Sequence changes in a minibinder against an HTH lysR-type domain-containing protein

The target is an HTH lysR-type domain-containing protein from Actinomycetes.

Target sequence: MTLNFAQLRAFLAVVDEGGFGAAADALGITQSAVSHAVASLERSLGHAVLSRRGRSTPTSFGQELLVHARAAVTASAAITDLAERRPRRAARSGSPRRPSARDCCRTC

Starting binder sequence: PHLDLYGPGYEESFKNLKKDYPKLYKYVAKEYGIDKNLPEYPSEDDITALIMYRLFAMPPEEAKKLVKKYA

Co-folded model of the target and the binder:
């Protein structure tokens, strides 16, 4: 079983935002990608996470999954926070990637 | 030239599902009780997304048959 974090985020967003369109907006992806992600999650897990009828509220399995999905999102944020606190080693042989932003630009 | 549920361009194929594939849209909406007359749906865009979700969630052979029949 291969579990995809983006699929979990899509499911959580559909439930928390109250719809596929609102979830898409929150995630910065298309509605079709949200639909695809939730369906792929169900296929990976072997269980439906949204009800068949109506607005597609969480199933019993989906309600239990929400607890774990929220924990996973929290853990992901902690990992990102950890990475941001550590100095970048990759820059040892090249320049730091700080300038991001900027540069670009003079019109290239 | 036809709807490809599982190809890399699926997002473009579904951009105007109701307009481009109205028979498939209506069939899935009726089958899953997603008709826009249900007051609990927030918009037609959400109805479209629900229909796409159901197409992606059903067994691939079933979905391919529906696409072949109605698209």
């Amino acid at each position: 079983m291969t579990l995809n974090f983006a699929q979990l985020r899509a499911f959580l967003a559909v439930v928390d935002e109250g719809g596929f369109g609102a979830a898409a907006d929150a995630l910065g992806i298309t509605q079709s990608a949200v639909s695809h992600a939730v369906a792929s999650l169900e296929r990976s897990l072997g269980h439906a996470v949204l009800s068949r009828r109506g607005r597609s509220t969480p199933t019993s399995f989906g309600q239990e999954l929400l607890v774990h999905a929220r924990a996973a999102v929290t853990a992901s944020a902690a990992i990102t926070d950890l990475a941001e606190r550590r100095p970048r080693r990759a820059a040892r042989s090249g320049s730091p990637r700080r300038p991001s932003a900027r540069d670009c630009c003079r019109t290239c | 030239p036809h709807l490809d549920l599982y190809g890399p361009g699926y997002e473009e194929s579904f951009k105007n599902l109701k307009k481009d594939y109205p028979k498939l849209y209506k069939y899935v909406a009726k089958e899953y009780g997603i008709d826009k007359n249900l007051p609990e749906y927030p918009s037609e865009d959400d109805i479209t997304a629900l229909i796409m979700y159901r197409l992606f969630a059903m067994p691939p052979e079933e979905a391919k048959k529906l696409v072949k029949k109605y698209a």

Every structure described here was computed, and every change in binding was predicted rather than measured.

1. The first edit was E11L, made on the starting design. E11 sits in the binder's first helix, where its side chain hydrogen-bonded to the target's T30 and lay against the same residue. Put simply, E11L was predicted to make this binder stick to the target much less tightly. The starting design therefore remained the best design so far. The model could not place the variant reliably, so there are no new contacts to read. A likely reason is polarity: leucine cannot form the hydrogen bond that glutamate made to T30.

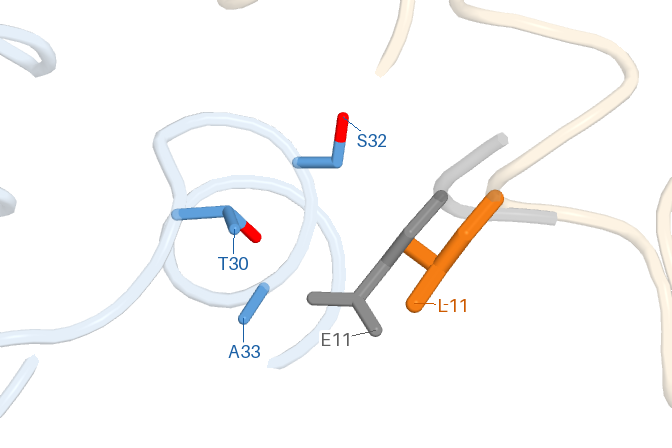
Close-up of E11L, with the old side chain in gray, the new one in orange and the target's T30, S32 and A33 in blue. Dashes in these pictures mark polar contacts in a single prediction; the text counts only contacts that most of the models share.

2. The next design carried D46E/Y53A, two edits in the binder's third helix. The D46 side chain hydrogen-bonded to the backbone of the target's F20 and G21. Y53 reached further, touching the target's F20, S35, V38, A39, E42 and L50 and hydrogen-bonding to E42. Quick pass on D46E/Y53A: it seemed to hurt binding badly, by prediction, and neither edit was kept. No dependable pose came back for the pair. Alanine has neither the aromatic ring nor the hydroxyl of tyrosine, which probably contributed, but the two edits were never separated, so D46E may share the blame.

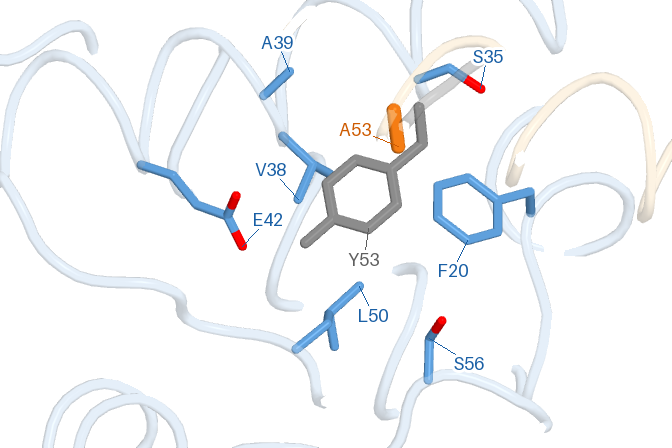
Close-up of Y53A, with the variant laid onto the earlier design's pose and the target's F20, S35, V38, A39, E42, L50 and S56 drawn.

3. E40D changed a loop residue between the second and third helices. E40 made only slight contact with the target's R55. In the E40D variant, the predicted interaction with the target was preserved, near enough, so the edit was not carried forward and the starting design still led. The new D40 rested against R55 a little more firmly than E40 had. Both side chains are acidic, and keeping a negative charge beside a positively charged arginine may be why so little changed.

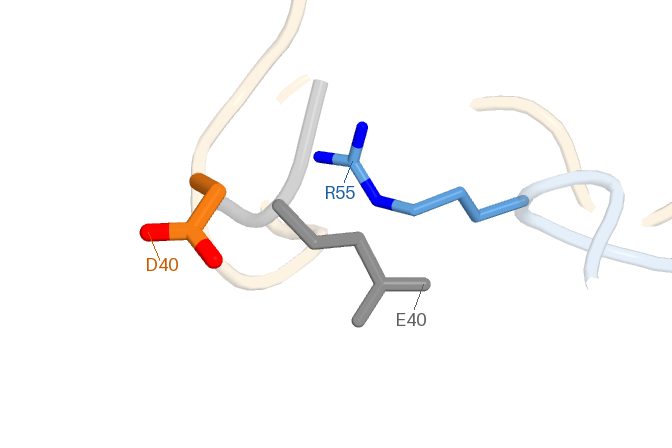
Close-up of E40D, with the old binder laid onto the new pose and the target's R55 drawn.

4. A49L/F56P changed two more positions in the third helix. A49 touched the target's F20, and its backbone hydrogen-bonded to S35. F56 lay against the target's S35 and H36, with its backbone hydrogen-bonded to R43. Introduce A49L/F56P and what you get is a large decline in predicted binding, so both edits were dropped. The variant's position on the target could not be trusted. Proline usually disturbs a helix, and leucine is much bulkier than alanine, so either edit could plausibly have done the damage. The result does not say which.

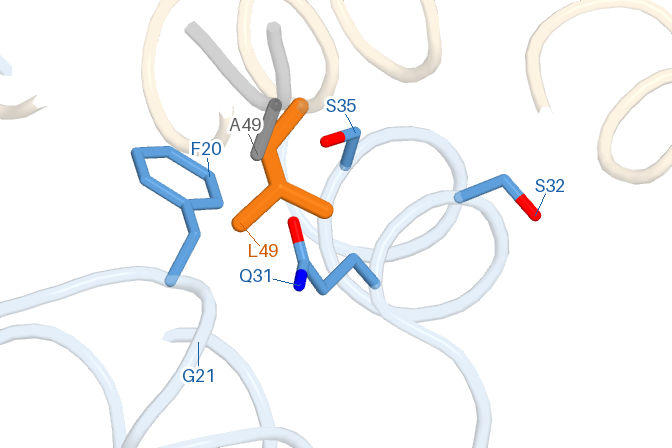
Close-up of A49L, with the variant laid onto the earlier design's pose and the target's F20, G21, Q31, S32 and S35 drawn.

5. Y10E/A49E placed an acid at one position in the first helix and another in the third. Y10 had rested on the target's S32, A33 and H36, while A49 touched F20 and hydrogen-bonded to S35 through its backbone. Y10E/A49E is worth a look, because it was predicted to impair binding to the target severely. The starting design stayed in front. Again the model offered no pose firm enough to interpret. Two charged side chains replaced an aromatic one and a small nonpolar one, which probably suited these surfaces poorly, though the share owed to each is unknown.

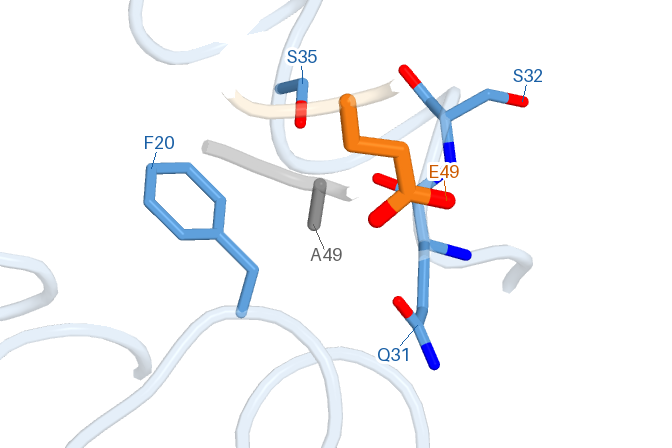
Close-up of A49E, with the target's F20, Q31, S32 and S35 drawn.

6. R54Q/A57T altered the far half of the third helix. The R54 side chain hydrogen-bonded to the backbone of the target's S51 and R52 and to S56, and it also lay along R52. A57 grazed the target's A39, E42 and R43. Under R54Q/A57T, the predicted affinity of this binder moved sharply downward, and the best design so far was unchanged. The new contacts could not be resolved. Glutamine is shorter than arginine and carries no charge, so it may not have replaced R54's several hydrogen bonds. A57T came along with it, however, and its effect cannot be isolated.

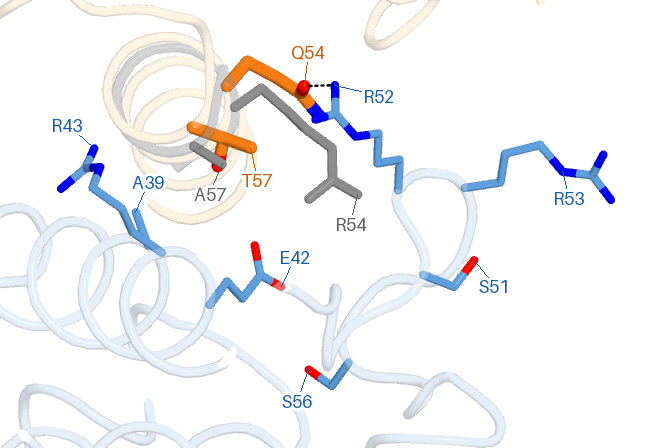
Close-up of R54Q and A57T, with the target's A39, E42, R43, S51, R52, R53 and S56 drawn.

7. E40R/R54V returned to two positions already tried. E40, in the loop, had its slight contact with the target's R55, and R54 had its hydrogen bonds to the backbone of S51 and R52 and to S56. Put simply, E40R/R54V was predicted to make this binder stick to the target less tightly. The drop was plain, though not among the largest, and the edits were discarded. No pose was clear enough to show what the new side chains did. Valine cannot hydrogen-bond through its side chain, and E40R set a positive charge near the target's R55. Both may have counted against the pair.

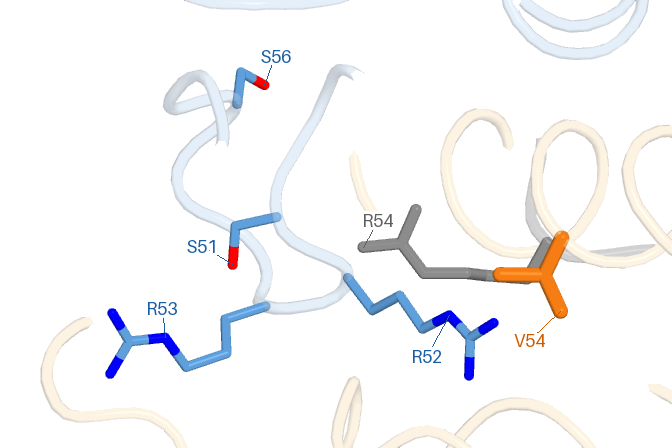
Close-up of R54V, with the target's S51, R52, R53 and S56 drawn.

8. Y41Q/F56E joined a loop edit to one in the third helix. The Y41 side chain hydrogen-bonded to the backbone of the target's G54 and rested on G54 and R55. F56 touched S35 and H36, and its backbone hydrogen-bonded to R43. Quick pass on Y41Q/F56E: it seemed to hurt binding a great deal, as predicted, and the starting design was kept. The variant had no reliable placement. Glutamine lacks the aromatic ring that Y41 laid against G54 and R55, which may be part of the loss. What F56E contributed cannot be told from this pair.

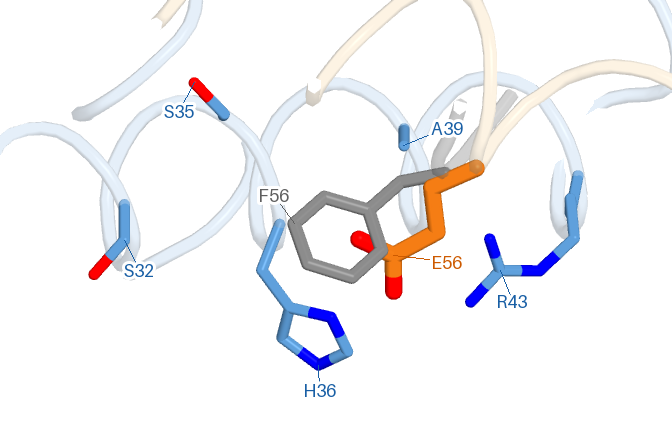
Close-up of F56E, with the target's S32, S35, H36, A39 and R43 drawn.

9. F56A/L66I again changed position 56, this time with an edit in the fourth helix. F56 still had its contacts with the target's S35 and H36 and its backbone hydrogen bond to R43, while L66 had no steady contact with the target. In the F56A/L66I variant, the predicted interaction with the target was greatly strengthened. Both edits were carried forward, and this became the best design so far. A56 itself made only light contact with the target's A39 and R43. Elsewhere, the backbone of Y6 gained a hydrogen bond to H36, and Y10 gained both a hydrogen bond and contact with S35. Y10 lost its contact with A33, and M52 lost its contact with S32. The smaller side chain at 56 may have let neighboring parts of the binder settle better, but L66I changed at the same time and could have helped.

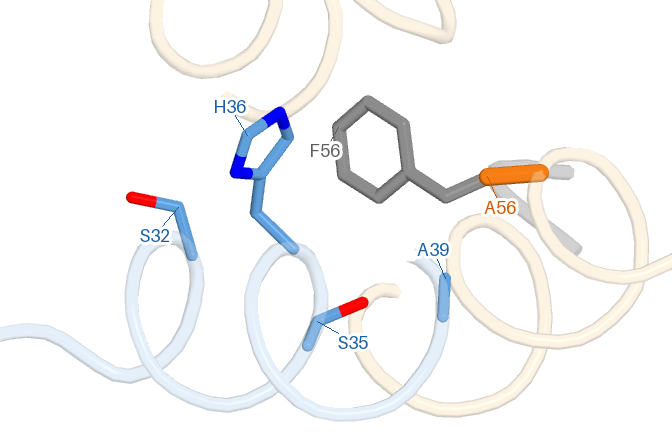
Close-up of F56A, with the target's S32, S35, H36 and A39 drawn.

10. L50A was made on that new best design. L50, in the third helix, rested on the target's F20. Introduce L50A and what you get is no real shift in predicted binding, so the edit was not adopted and L50 stayed. A50 still touched F20, but only lightly. Alanine is smaller than leucine and equally nonpolar, which suggests that the extra bulk of L50 added little here.

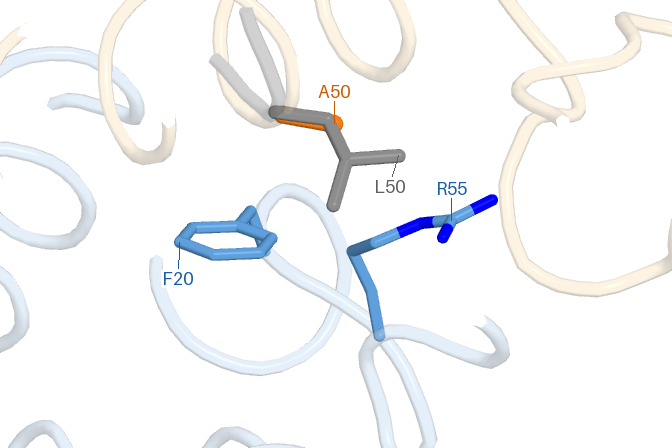
Close-up of L50A, with the target's F20 and R55 drawn.

11. E11D went back to the first helix. In the best design so far, E11 had only faint contact with the target's T30 and S32. E11D is worth a look, because it was predicted to improve binding to the target, by a clear margin though not a huge one. It was carried forward, joining F56A/L66I in a new best design. D11 hydrogen-bonded to S32, while Y10 lost a hydrogen bond to the backbone of H36. Aspartate keeps the acid on a shorter side chain, and that length may suit S32 better. With only one edit made, the predicted gain belongs to E11D.

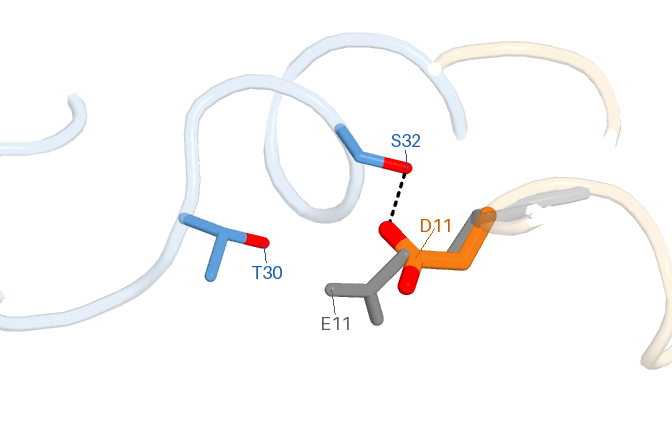
Close-up of E11D, with the target's T30 and S32 drawn.

12. L38A changed a loop residue that had no steady contact with the target. Under L38A, the predicted affinity of this binder did not noticeably move, and the best design so far was retained with L38 in place. A38 made no steady contact either. The one recorded difference was elsewhere: the backbone of A56 lost its hydrogen bond to the target's R43. A small nonpolar residue in place of a larger one, away from the target, would be expected to matter little.

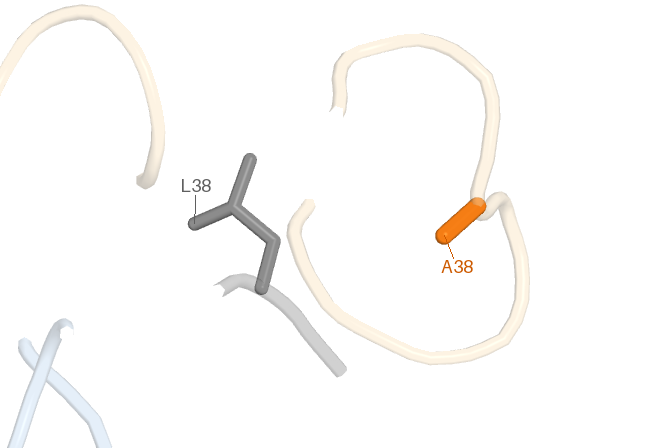
Close-up of L38A, with the old binder laid onto the new pose and no target residue close enough to be drawn.

13. Y6Q/F14Q replaced two aromatic residues, one in the opening loop and one in the first helix. Y6 hydrogen-bonded to the target's H36 through its backbone and lay against R43, while F14 rested on Q31 and S32. Put simply, Y6Q/F14Q was predicted to make this binder stick to the target less tightly, a plain loss, and neither edit was kept. Q6 held on to both of Y6's contacts. Q14 kept S32, lost Q31 and gained a hydrogen bond to S35. D11 now touched S32 and A49 touched Q31, but the backbone hydrogen bonds from E31 to R53 and from Y53 to S35 disappeared. Losing aromatic surface may have cost more than the new polar contacts returned, though the edits cannot be told apart.

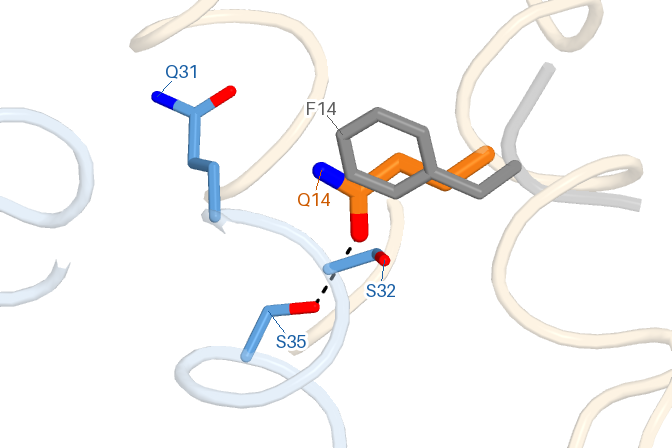
Close-up of F14Q, with the target's Q31, S32 and S35 drawn.

14. L50R tested a different side chain in the third helix. L50 now touched both F20 and R55 of the target. Quick pass on L50R: it seemed to hurt binding severely, by prediction, so L50 remained. The variant gave no pose worth reading in detail. The likely trouble is charge: arginine brings a positive group to a spot beside the target's nonpolar F20 and its positively charged R55.

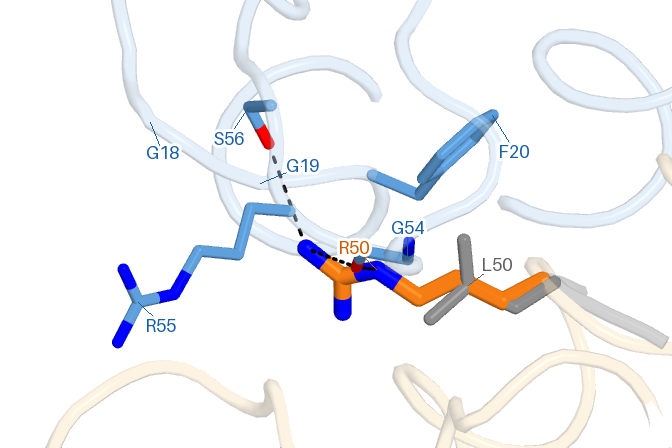
Close-up of L50R, with the target's G18, G19, F20, G54, R55 and S56 drawn.

15. Y10T changed the first-helix tyrosine on its own. Y10 hydrogen-bonded to the target's S35 and rested on S35 and H36. In the Y10T variant, the predicted interaction with the target was greatly weakened, and the edit was rejected. T10 touched only H36. Y6 lost its backbone hydrogen bond to H36 and its contact with R43, and F14 lost Q31. New contacts from A49 to Q31 and from M52 to S32 and S35 did not make up the difference. Threonine keeps a hydroxyl but has no aromatic ring and is much smaller, so it probably could not cover the same surface.

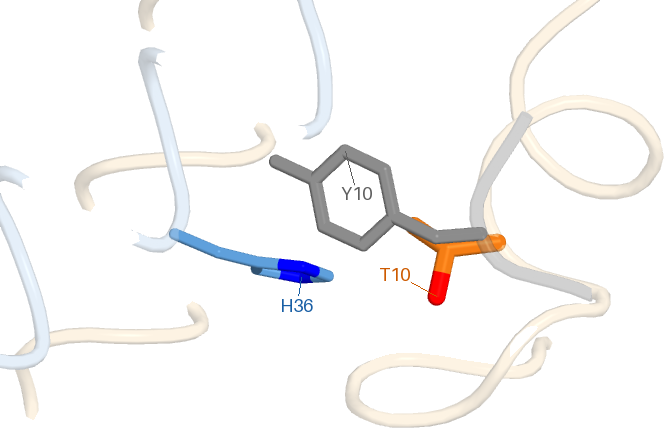
Close-up of Y10T, with the old binder laid onto the new pose and the target's H36 drawn.

16. L38S revisited the loop residue that had no steady contact with the target. Introduce L38S and what you get is a large decline in predicted binding, so L38 was kept once more. S38 did not touch the target steadily either. Y6 lost its contacts with H36 and R43, and Y10 lost its hydrogen bond to S35. In return, the backbones of Y32 and the target's G54 hydrogen-bonded, P42 touched R55 and M52 touched S32. Serine is polar where leucine and alanine are not, which may matter within the binder, but the contacts do not explain why the loss was so large.

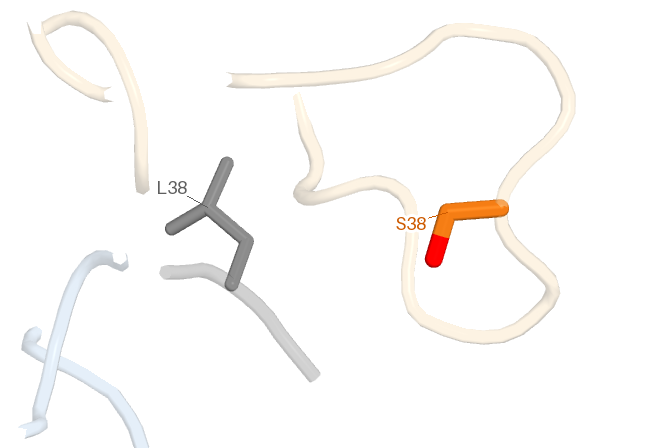
Close-up of L38S, with the old binder laid onto the new pose and no target residue close enough to be drawn.

17. A56Q enlarged the third-helix alanine, whose backbone hydrogen-bonded to the target's R43. A56Q is worth a look, because it was predicted to impair binding to the target severely, and A56 stayed in the best design so far. Q56 made a hydrogen bond of its own to S35, and Y53 came into contact with S35 as well. Y10, however, lost both its hydrogen bond and its contact with S35, and A57 lost E42. The larger side chain may have displaced Y10 from S35, so that one new hydrogen bond came at the price of better contacts.

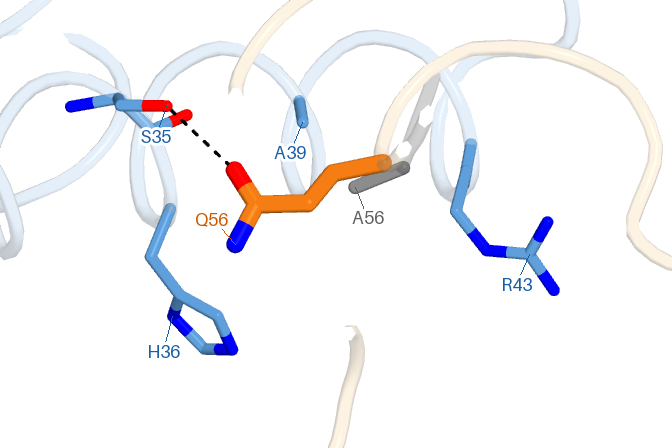
Close-up of A56Q, with the target's S35, H36, A39 and R43 drawn.

18. E31R reversed a charge in the second helix. E31 formed a salt bridge with the target's R52, and its backbone hydrogen-bonded to R53. Under E31R, the predicted affinity of this binder stayed about where it was, and the edit was not taken up. R31 had no steady contact with the target, while D11 gained contact with S32. Arginine cannot form a salt bridge with another arginine, so the loss of that contact is unsurprising. That it cost so little suggests the salt bridge contributed little to the prediction.

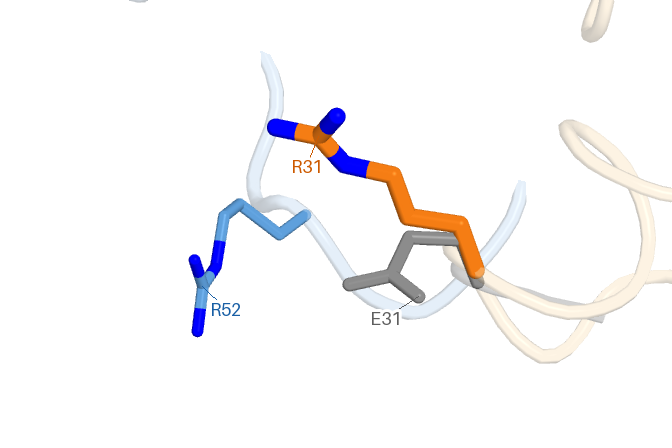
Close-up of E31R, with the target's R52 drawn.

The best design overall was the one carrying E11D/F56A/L66I, predicted to bind far better than the starting design.

Final binder sequence: PHLDLYGPGYDESFKNLKKDYPKLYKYVAKEYGIDKNLPEYPSEDDITALIMYRLAAMPPEEAKKIVKKYA

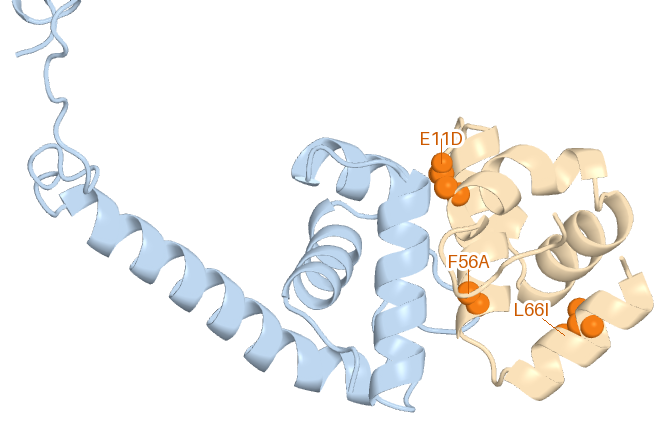
The whole final complex, with the target in pale blue, the binder in pale orange and the side chains that differ from the start as orange spheres.

What this target wants from a binder, as far as the predictions show, is a close fit from the first and third helices. At position 10, facing the target's S35 and H36, they favor tyrosine: threonine alone was far worse, and glutamate did badly in a pair. At position 11, they favor a short acid that can reach S32, with aspartate ahead of glutamate and leucine far behind.

Position 56 appears to want a small side chain. Glutamine alone was far worse than alanine, and proline and glutamate both failed in pairs, although alanine's own gain arrived together with L66I. Position 50, beside F20 and R55, accepts leucine or alanine but not arginine.

Other positions carry many contacts but were changed only in company, so the advice is less certain. It favors keeping tyrosine at 53, against F20, V38, A39, E42 and L50; aspartate at 46, for the backbone of G21; a small residue at 49; and arginine at 54, for the backbone around S51 and R52. Aromatic residues at 6 and 14 also look worth keeping.

The predictions give more freedom at 40, where aspartate did as well as glutamate, and at 31, where even a reversed charge was tolerated. Position 38 calls for care despite its distance from the target: alanine was accepted, serine was not. Above all, the predictions advise against adding bulk at 56, placing a positive charge at 50, or giving up the tyrosine at 10.